Nanobody Substitutions Against a MoaD/ThiS Family Protein

The target is a MoaD/ThiS family protein from Pelomicrobium, or possibly one domain of it. The site spans loop residues near the amino terminus, a strand leading into another loop, and one face of the helix that follows. The effects and structures described here come from a structural model, so they are plausible predictions that no measurement has verified.

Target sequence: MTAGRVISVARILYFASLVEALGKSSEEVSVPSAGVPVKWLLARLRARGGPWSVHLRDDRVQVTINKKFVELDETVTDSDDVAIVPTRRE

Starting nanobody (VHH) sequence: QVQLQESGGGLVQAGGSLRLSCAASGSVGSDRMWTWYRQAPGKQREWVATMEKKGPTPYASSVEGRFTLSRDNAKNTVYLQMNSLKPEDTAVYYCNLDLLNIEYWGQGTQVTVSS

Modelled complex:
Amino acid sequence: MTAGRVISVARILYFASLVEALGKSSEEVSVPSAGVPVKWLLARLRARGGPWSVHLRDDRVQVTINKKFVELDETVTDSDDVAIVPTRRE
Amino acid sequence: QVQLQESGGGLVQAGGSLRLSCAASGSVGSDRMWTWYRQAPGKQREWVATMEKKGPTPYASSVEGRFTLSRDNAKNTVYLQMNSLKPEDTAVYYCNLDLLNIEYWGQGTQVTVSS
Repeated sequence: MTAGRVISVARILYFASLVEALGKSSEEVSVPSAGVPVKWLLARLRARGGPWSVHLRDDRVQVTINKKFVELDETVTDSDDVAIVPTRRE
Repeated sequence: QVQLQESGGGLVQAGGSLRLSCAASGSVGSDRMWTWYRQAPGKQREWVATMEKKGPTPYASSVEGRFTLSRDNAKNTVYLQMNSLKPEDTAVYYCNLDLLNIEYWGQGTQVTVSS
């Protein structure tokens, strides 16, 4: 049987109005080592409630992985830099 | 220490249903994240669905509307109900548990969908 393994993390960067709205500019989020889609990450962040559930809706943000814009089905792996950018300037 | 046991796989005709189970042994508490992955022969492991204590349960686009996660907290078990199965659902299904910054994997259970 498998023993537990050290966690994998992705680094999240918040840009523009999201920094003020969410109260942070960056963080690390635990992700399963096999990777997860961007939509998983957004859903996990929205589950925090409050400003997270309002500002991180799929239709209100765009996401980059390692500085490239990606669709929500794209996989985030450990050591990736994930940037979340609001879709309009506020 | 936690160990995961998957079960419920098997051979099924297209259009059929299966329910997979993933049971955790040991103390898991309440703050945990369950994920199902699958891996077809010759393909990379694919995320299927994730369940947390609260909040929405996201599914891969390829299974949305056909697969449903549920849990029985008294048994430390998560279930994947798979309906309207297709041959492309054929894969080994793996359970993953993220608990207190440690992840655990099951051994996998084979699902084979014949056309």

Numbering runs sequentially along each chain and follows no antibody scheme. On the target, the site comprises loop residues R5, I7 and S8, strand residue S30, the loop from V31 to P37, and helix residues K39, W40, A43, R44 and A47. All substitutions are in the binder, and each variant is built on and compared with the running best, initially the starting nanobody.

1. Q: What does T35D/P58T, in CDR1 and CDR2, do to the starting design? A: It gives a large predicted loss. Originally, binder T35 grazes target P32 and binder P58 rests against target W40. The variant cannot be placed reliably, so its new contacts are unknown. A charge beside the nonpolar target proline may be costly, though either substitution could be responsible.

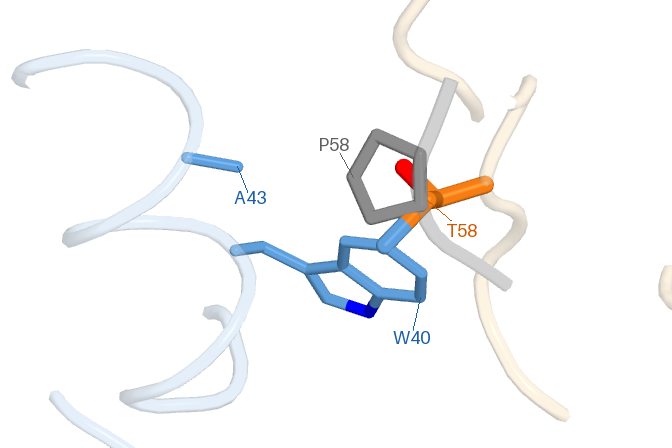
P58T near target W40 and A43, with the old side chain in gray, the new one in orange and target residues in blue. Here and below, any dashes link polar atoms that lie close in one sampled model; the text goes by what most predictions agree on, which may be fewer bonds.

2. Q: How does N96P/Y104V, both in CDR3, fare? A: It is computed to be highly unfavorable. Binder N96 lies at the edge of target P32, and binder Y104 lies against target G4. No dependable pose emerges after the change. Proline removes a backbone hydrogen-bond donor and valine removes an aromatic ring, either of which might disturb the base of CDR3.

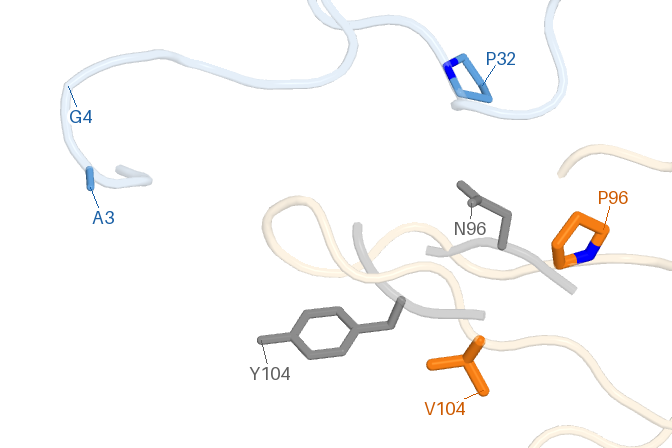
Y104V and N96P with target A3, G4 and P32.

3. Q: What follows from K53D in CDR2 with D98F in CDR3? A: The pair is predicted to strengthen binding and becomes the running best. Binder position 53 makes no lasting contact as either residue. D98 only brushes target S30, whereas F98 settles against it. Binder W47 and P56 gain contact with target V36 and A43, respectively, while binder T50 loses its hydrogen bond to target W40 and binder N101 loses its hold on target I7. The ring probably covers the strand better than a small carboxylate, but K53D may contribute too.

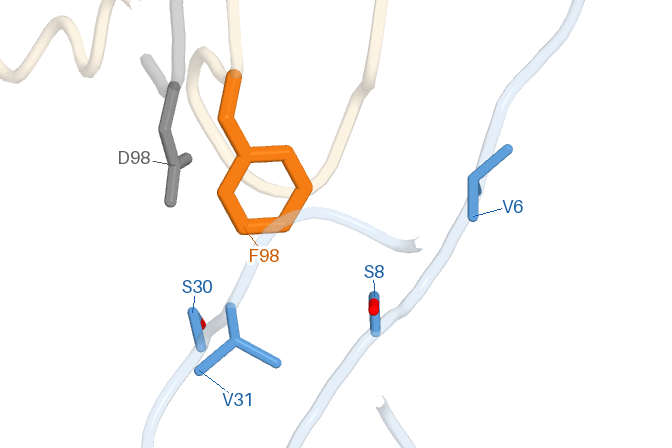
D98F with target V6, S8, S30 and V31.

4. Q: What is the effect of T50L/E103M, in CDR2 and CDR3? A: It is a predicted loss. Binder L50 keeps threonine's contact with target W40 and reaches target V36, but binder W47 loses both. Binder M103 touches target P32, S33 and A34, yet gives up glutamate's hydrogen bonds to the S33 side chain and backbone. The added nonpolar contact apparently fails to repay these losses.

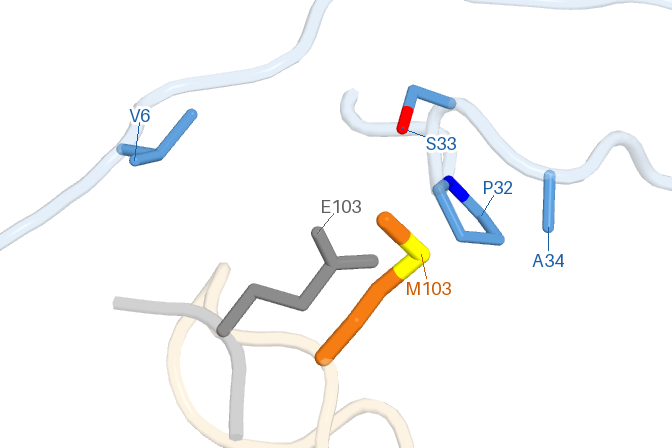
E103M with target V6, P32, S33 and A34.

5. Q: How does T35L in CDR1 combine with N96V in CDR3? A: The combination is predicted to weaken binding greatly. Binder L35 meets target P32 more fully than threonine does, while binder V96 loses asparagine's faint contact with it. Binder W47 also parts from target V36 and W40. Extra bulk at position 35 may upset the neighboring fit, although N96V could equally be at fault.

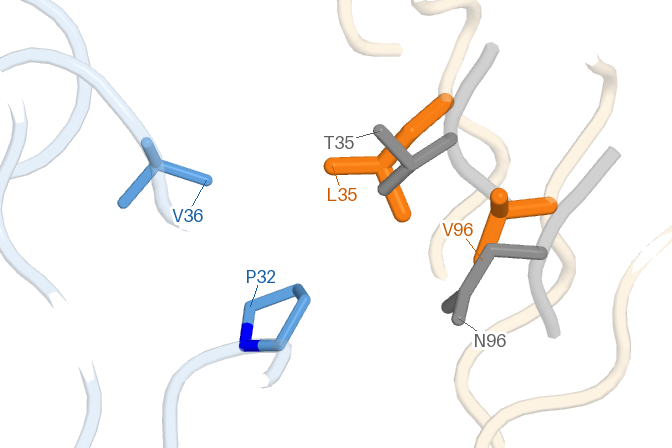
T35L and N96V with target P32 and V36.

6. Q: What happens with Y59E/N96R, in CDR2 and CDR3? A: The result is a large predicted loss. Binder Y59 hydrogen-bonds through its backbone to target K39, and binder N96 skims target P32. The variant has no trustworthy pose, so nothing shows whether E59 pairs with the lysine. A long, charged arginine may fit poorly beside target P32, but this is conjecture.

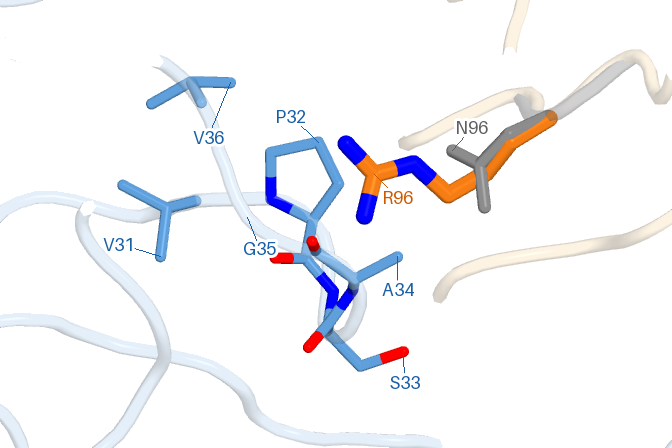
N96R with target V31, P32, S33, A34, G35 and V36, the variant being overlaid on the earlier design's pose.

7. Q: What does T50S/E52R, both in CDR2, do? A: It is computed to be unfavorable. Binder S50 retains the contact with target W40. Binder E52 forms a salt bridge with target R44, whereas R52 lies against target W40 and R44, bringing positive charges together. That reversal is the likeliest cause, and CDR3's regained backbone hydrogen bonds to target R5 and I7 do not offset it.

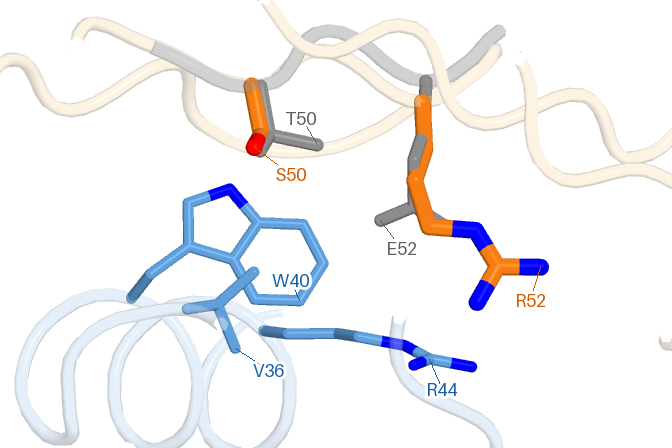
E52R and T50S with target V36, W40 and R44.

8. Q: How does N101E/I102T in CDR3 compare? A: It is computed to be about neutral, and the running best stays. Binder N101 only skirts target R5, V6, I7 and S30, while E101 makes a backbone-to-backbone hydrogen bond with target I7. Binder I102 touches target R5, and T102 touches G4 instead. Binder F98 also reaches target I7. These rearrangements near the target's amino terminus seem to matter little on balance.

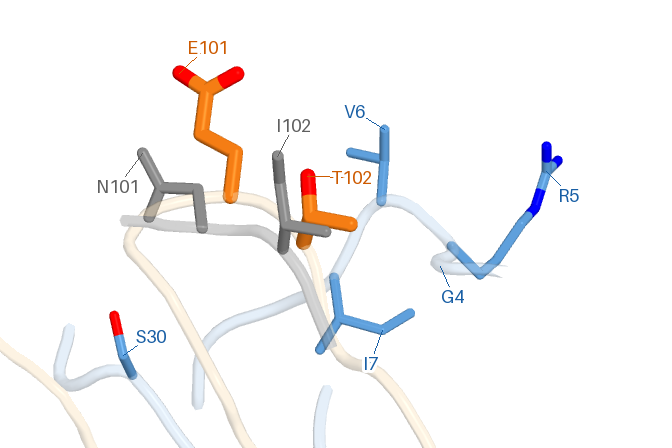
N101E and I102T with target G4, R5, V6, I7 and S30.

9. Q: What comes of N101G/I102G at the same positions? A: It is a predicted gain, and this variant becomes the running best, retaining K53D/D98F. Of asparagine's light contacts, binder G101 keeps only a trace with target R5, and G102 loses isoleucine's contact there. The contacts do not explain the gain. Glycine permits unusual backbone angles, so the pair may let CDR3 turn more easily.

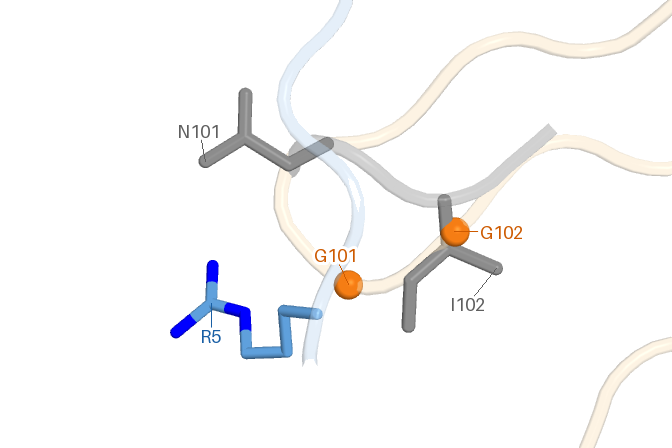
N101G and I102G with target R5, the old binder being overlaid on the new pose.

10. Q: What is the outcome of M33I/P56H, in CDR1 and CDR2? A: It is computed to be strongly unfavorable. Binder M33 spans target P32 and W40, while I33 keeps W40 but trades P32 for R44. Binder P56 sits against target A43 and A47, whereas H56 hardly reaches A43. Binder W47 shifts from target V36 and W40 to K39, and binder F98 leaves target S8. Flexible methionine and compact proline appear to match these surfaces better.

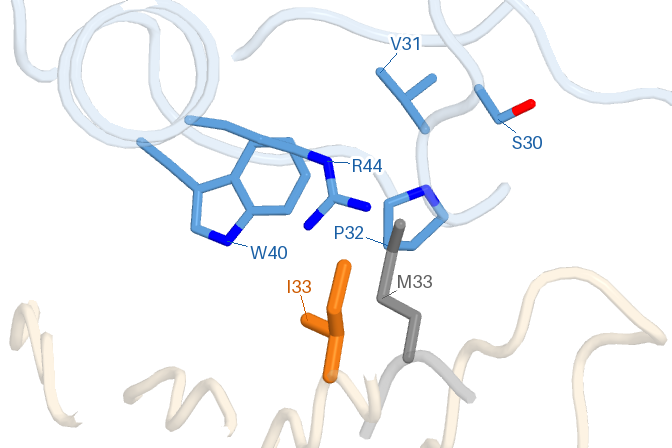
M33I with target S30, V31, P32, W40 and R44.

11. Q: How does E52Y/Y59Q in CDR2 perform? A: It is predicted to weaken binding sharply. Binder Y52 loses glutamate's contact with target W40 and its salt bridge to target R44, which it now only grazes. Binder Q59 preserves the backbone hydrogen bond to target K39, while binder P56 slips off target A47. As with E52R, losing the charge pair is a plausible cause.

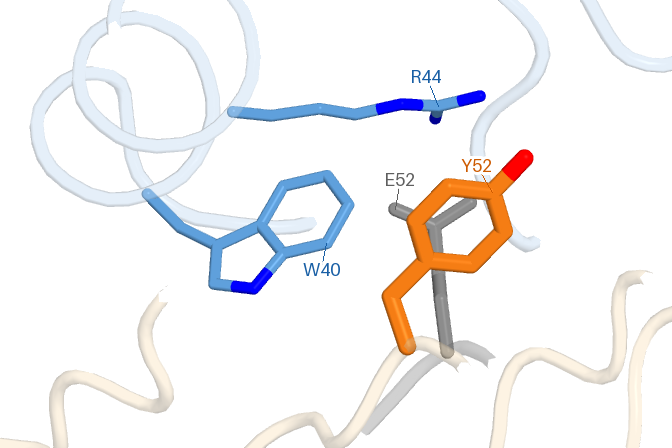
E52Y with target W40 and R44.

12. Q: What does M33Y in CDR1 with G101E in CDR3 produce? A: It produces a large predicted loss. Binder Y33 keeps methionine's contacts with target P32 and W40 and adds hydrogen bonds to target R44 and the target S30 backbone. Binder E101 loses glycine's slight contact with target R5. These contacts do not account for the loss, which might reflect crowding by the ring or a less pliable CDR3.

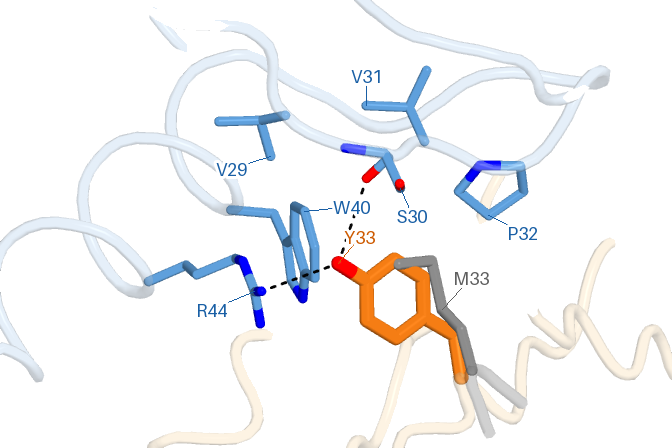
M33Y with target V29, S30, V31, P32, W40 and R44.

13. Q: What is the effect of P58V/Y59N in CDR2? A: Predicted binding is essentially unchanged, and the running best stands. Binder V58 touches target W40 as proline does and adds target K39, to which binder S61 gains a hydrogen bond. Binder N59 keeps its own hydrogen bond to that lysine. Because this bond uses the backbone, it can plausibly survive a change of side chain.

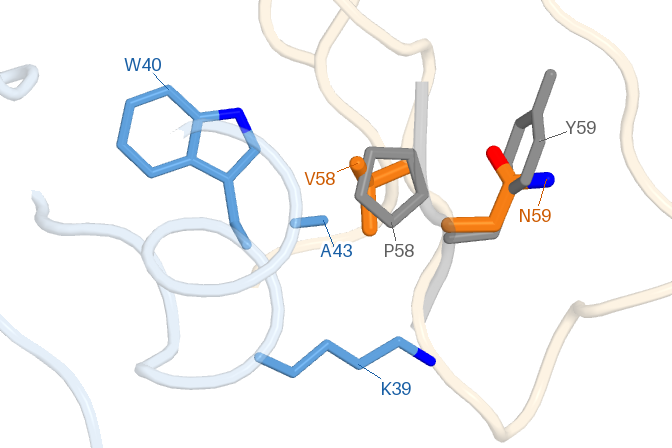
P58V and Y59N with target K39, W40 and A43.

14. Q: How does M33Y/T35Y in CDR1 fare? A: It is computed to be very unfavorable. Binder Y33 leaves methionine's place against target P32 and W40 and hydrogen-bonds to target R44. Binder Y35 extends well beyond threonine, contacting target P32, V36 and W40, while binder W47 loses target V36. The rings seem to compete for space that the original residues already fill well.

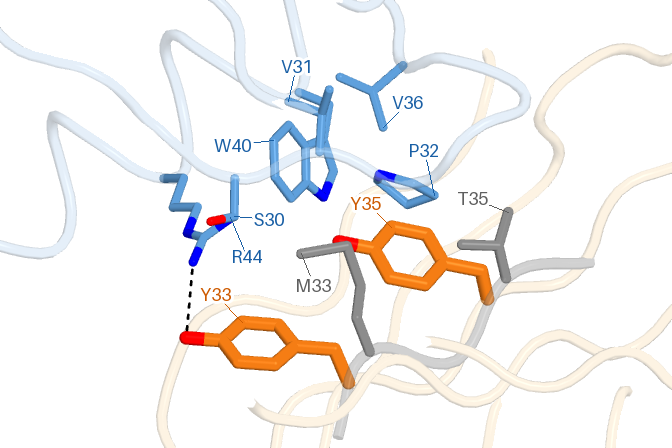
M33Y and T35Y with target S30, V31, P32, V36, W40 and R44.

15. Q: What follows from T35I/P58S, in CDR1 and CDR2? A: A large predicted loss follows. Binder I35 presses closer to target P32 than threonine does, and binder S58 keeps little of proline's contact with target W40. Binder W47 loses target V36 and W40, and binder E52 fits less closely against target R44. The W47 shift echoes the T35L variant and again suggests crowding, though serine may also cover the target tryptophan poorly.

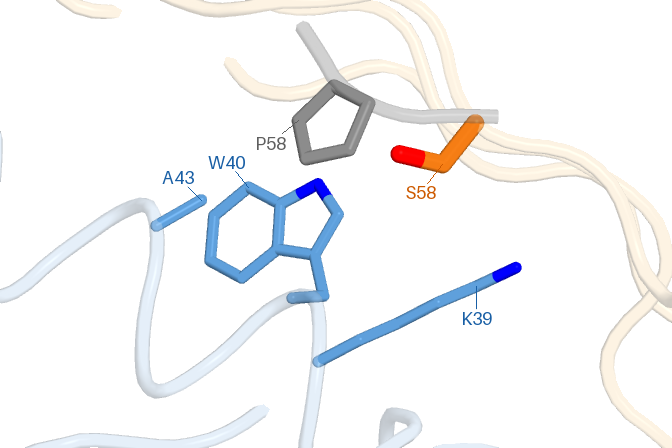
P58S with target K39, W40 and A43.

16. Q: What does T50A/N96Q, in CDR2 and CDR3, do? A: It is predicted to weaken binding substantially. Binder A50 scarcely reaches target W40, against which threonine rests, and binder Q96 remains as marginal at target P32 as asparagine. Binder P56 and F98 lose target A47 and S8, respectively. Alanine may leave a gap, but the substitution at 96 could also matter.

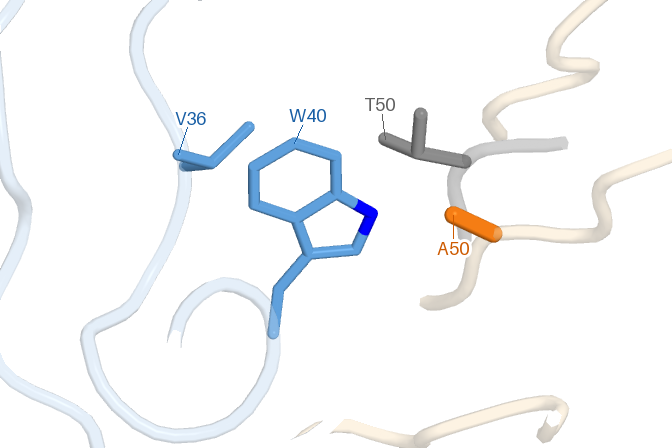
T50A with target V36 and W40.

17. Q: What is the result of T50H/G101P, in CDR2 and CDR3? A: It is a large predicted loss. Binder H50 keeps threonine's contact with target W40 and adds a hydrogen bond, but binder W47, P56 and P58 lose target V36, A43 and W40, respectively. Binder P101 brushes target I7 as well as the R5 that glycine reaches. Histidine may displace its neighbors, and proline may restrict the CDR3 turn.

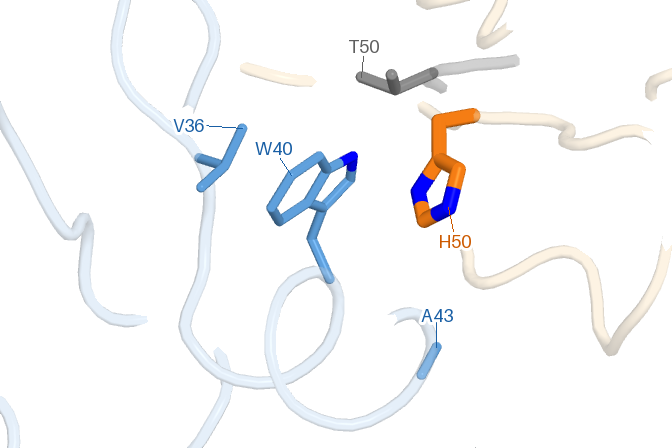
T50H with target V36, W40 and A43.

The best design overall is variant 9, carrying K53D/D98F/N101G/I102G. It is a large predicted gain over the start, and its interface is modelled with confidence.

Final sequence: QVQLQESGGGLVQAGGSLRLSCAASGSVGSDRMWTWYRQAPGKQREWVATMEDKGPTPYASSVEGRFTLSRDNAKNTVYLQMNSLKPEDTAVYYCNLFLLGGEYWGQGTQVTVSS

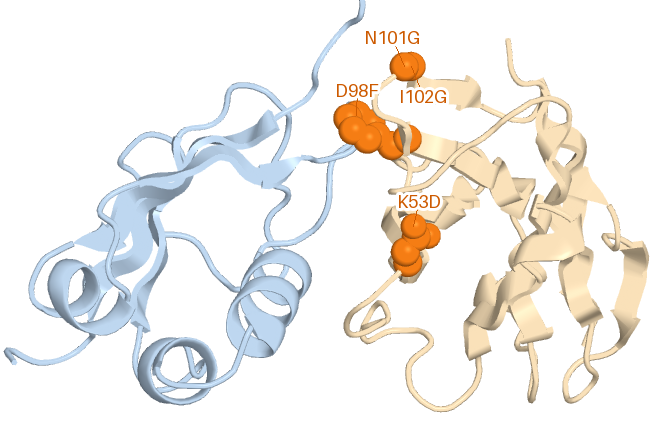
The whole final complex, with the target in pale blue, the binder in pale orange and side chains that differ from the start as orange spheres.

The predictions favor a close, largely nonpolar fit around target W40 and the preceding loop. Binder M33 spans target P32 and W40, framework W47 covers target V36, P37 and W40, and small T50 and compact P58 complete the surround. Binder P56 meets target A43 and A47, while framework Y37 and W105 rest against target A34. An aromatic residue at binder position 98 covers target S8, S30, V31 and P32, and glycines at binder 101 and 102 are favored despite making almost no contact.

The favored polar partners are an acidic binder residue 52 for target R44, binder E103 for target S33, binder Y37 for the target G35 backbone, and the backbone of binder residue 59 for target K39. Valine at binder 58 with asparagine at 59 is tolerated.

The predictions argue against removing the charge pair at binder 52, putting branched or aromatic residues at 33, resizing T50, or replacing T35 or N96, whose light contacts need not mean spare room. Since all substitutions come in pairs, these individual preferences remain inferences. Added contacts often accompany a predicted loss, especially when binder W47 is drawn away from target V36 and W40.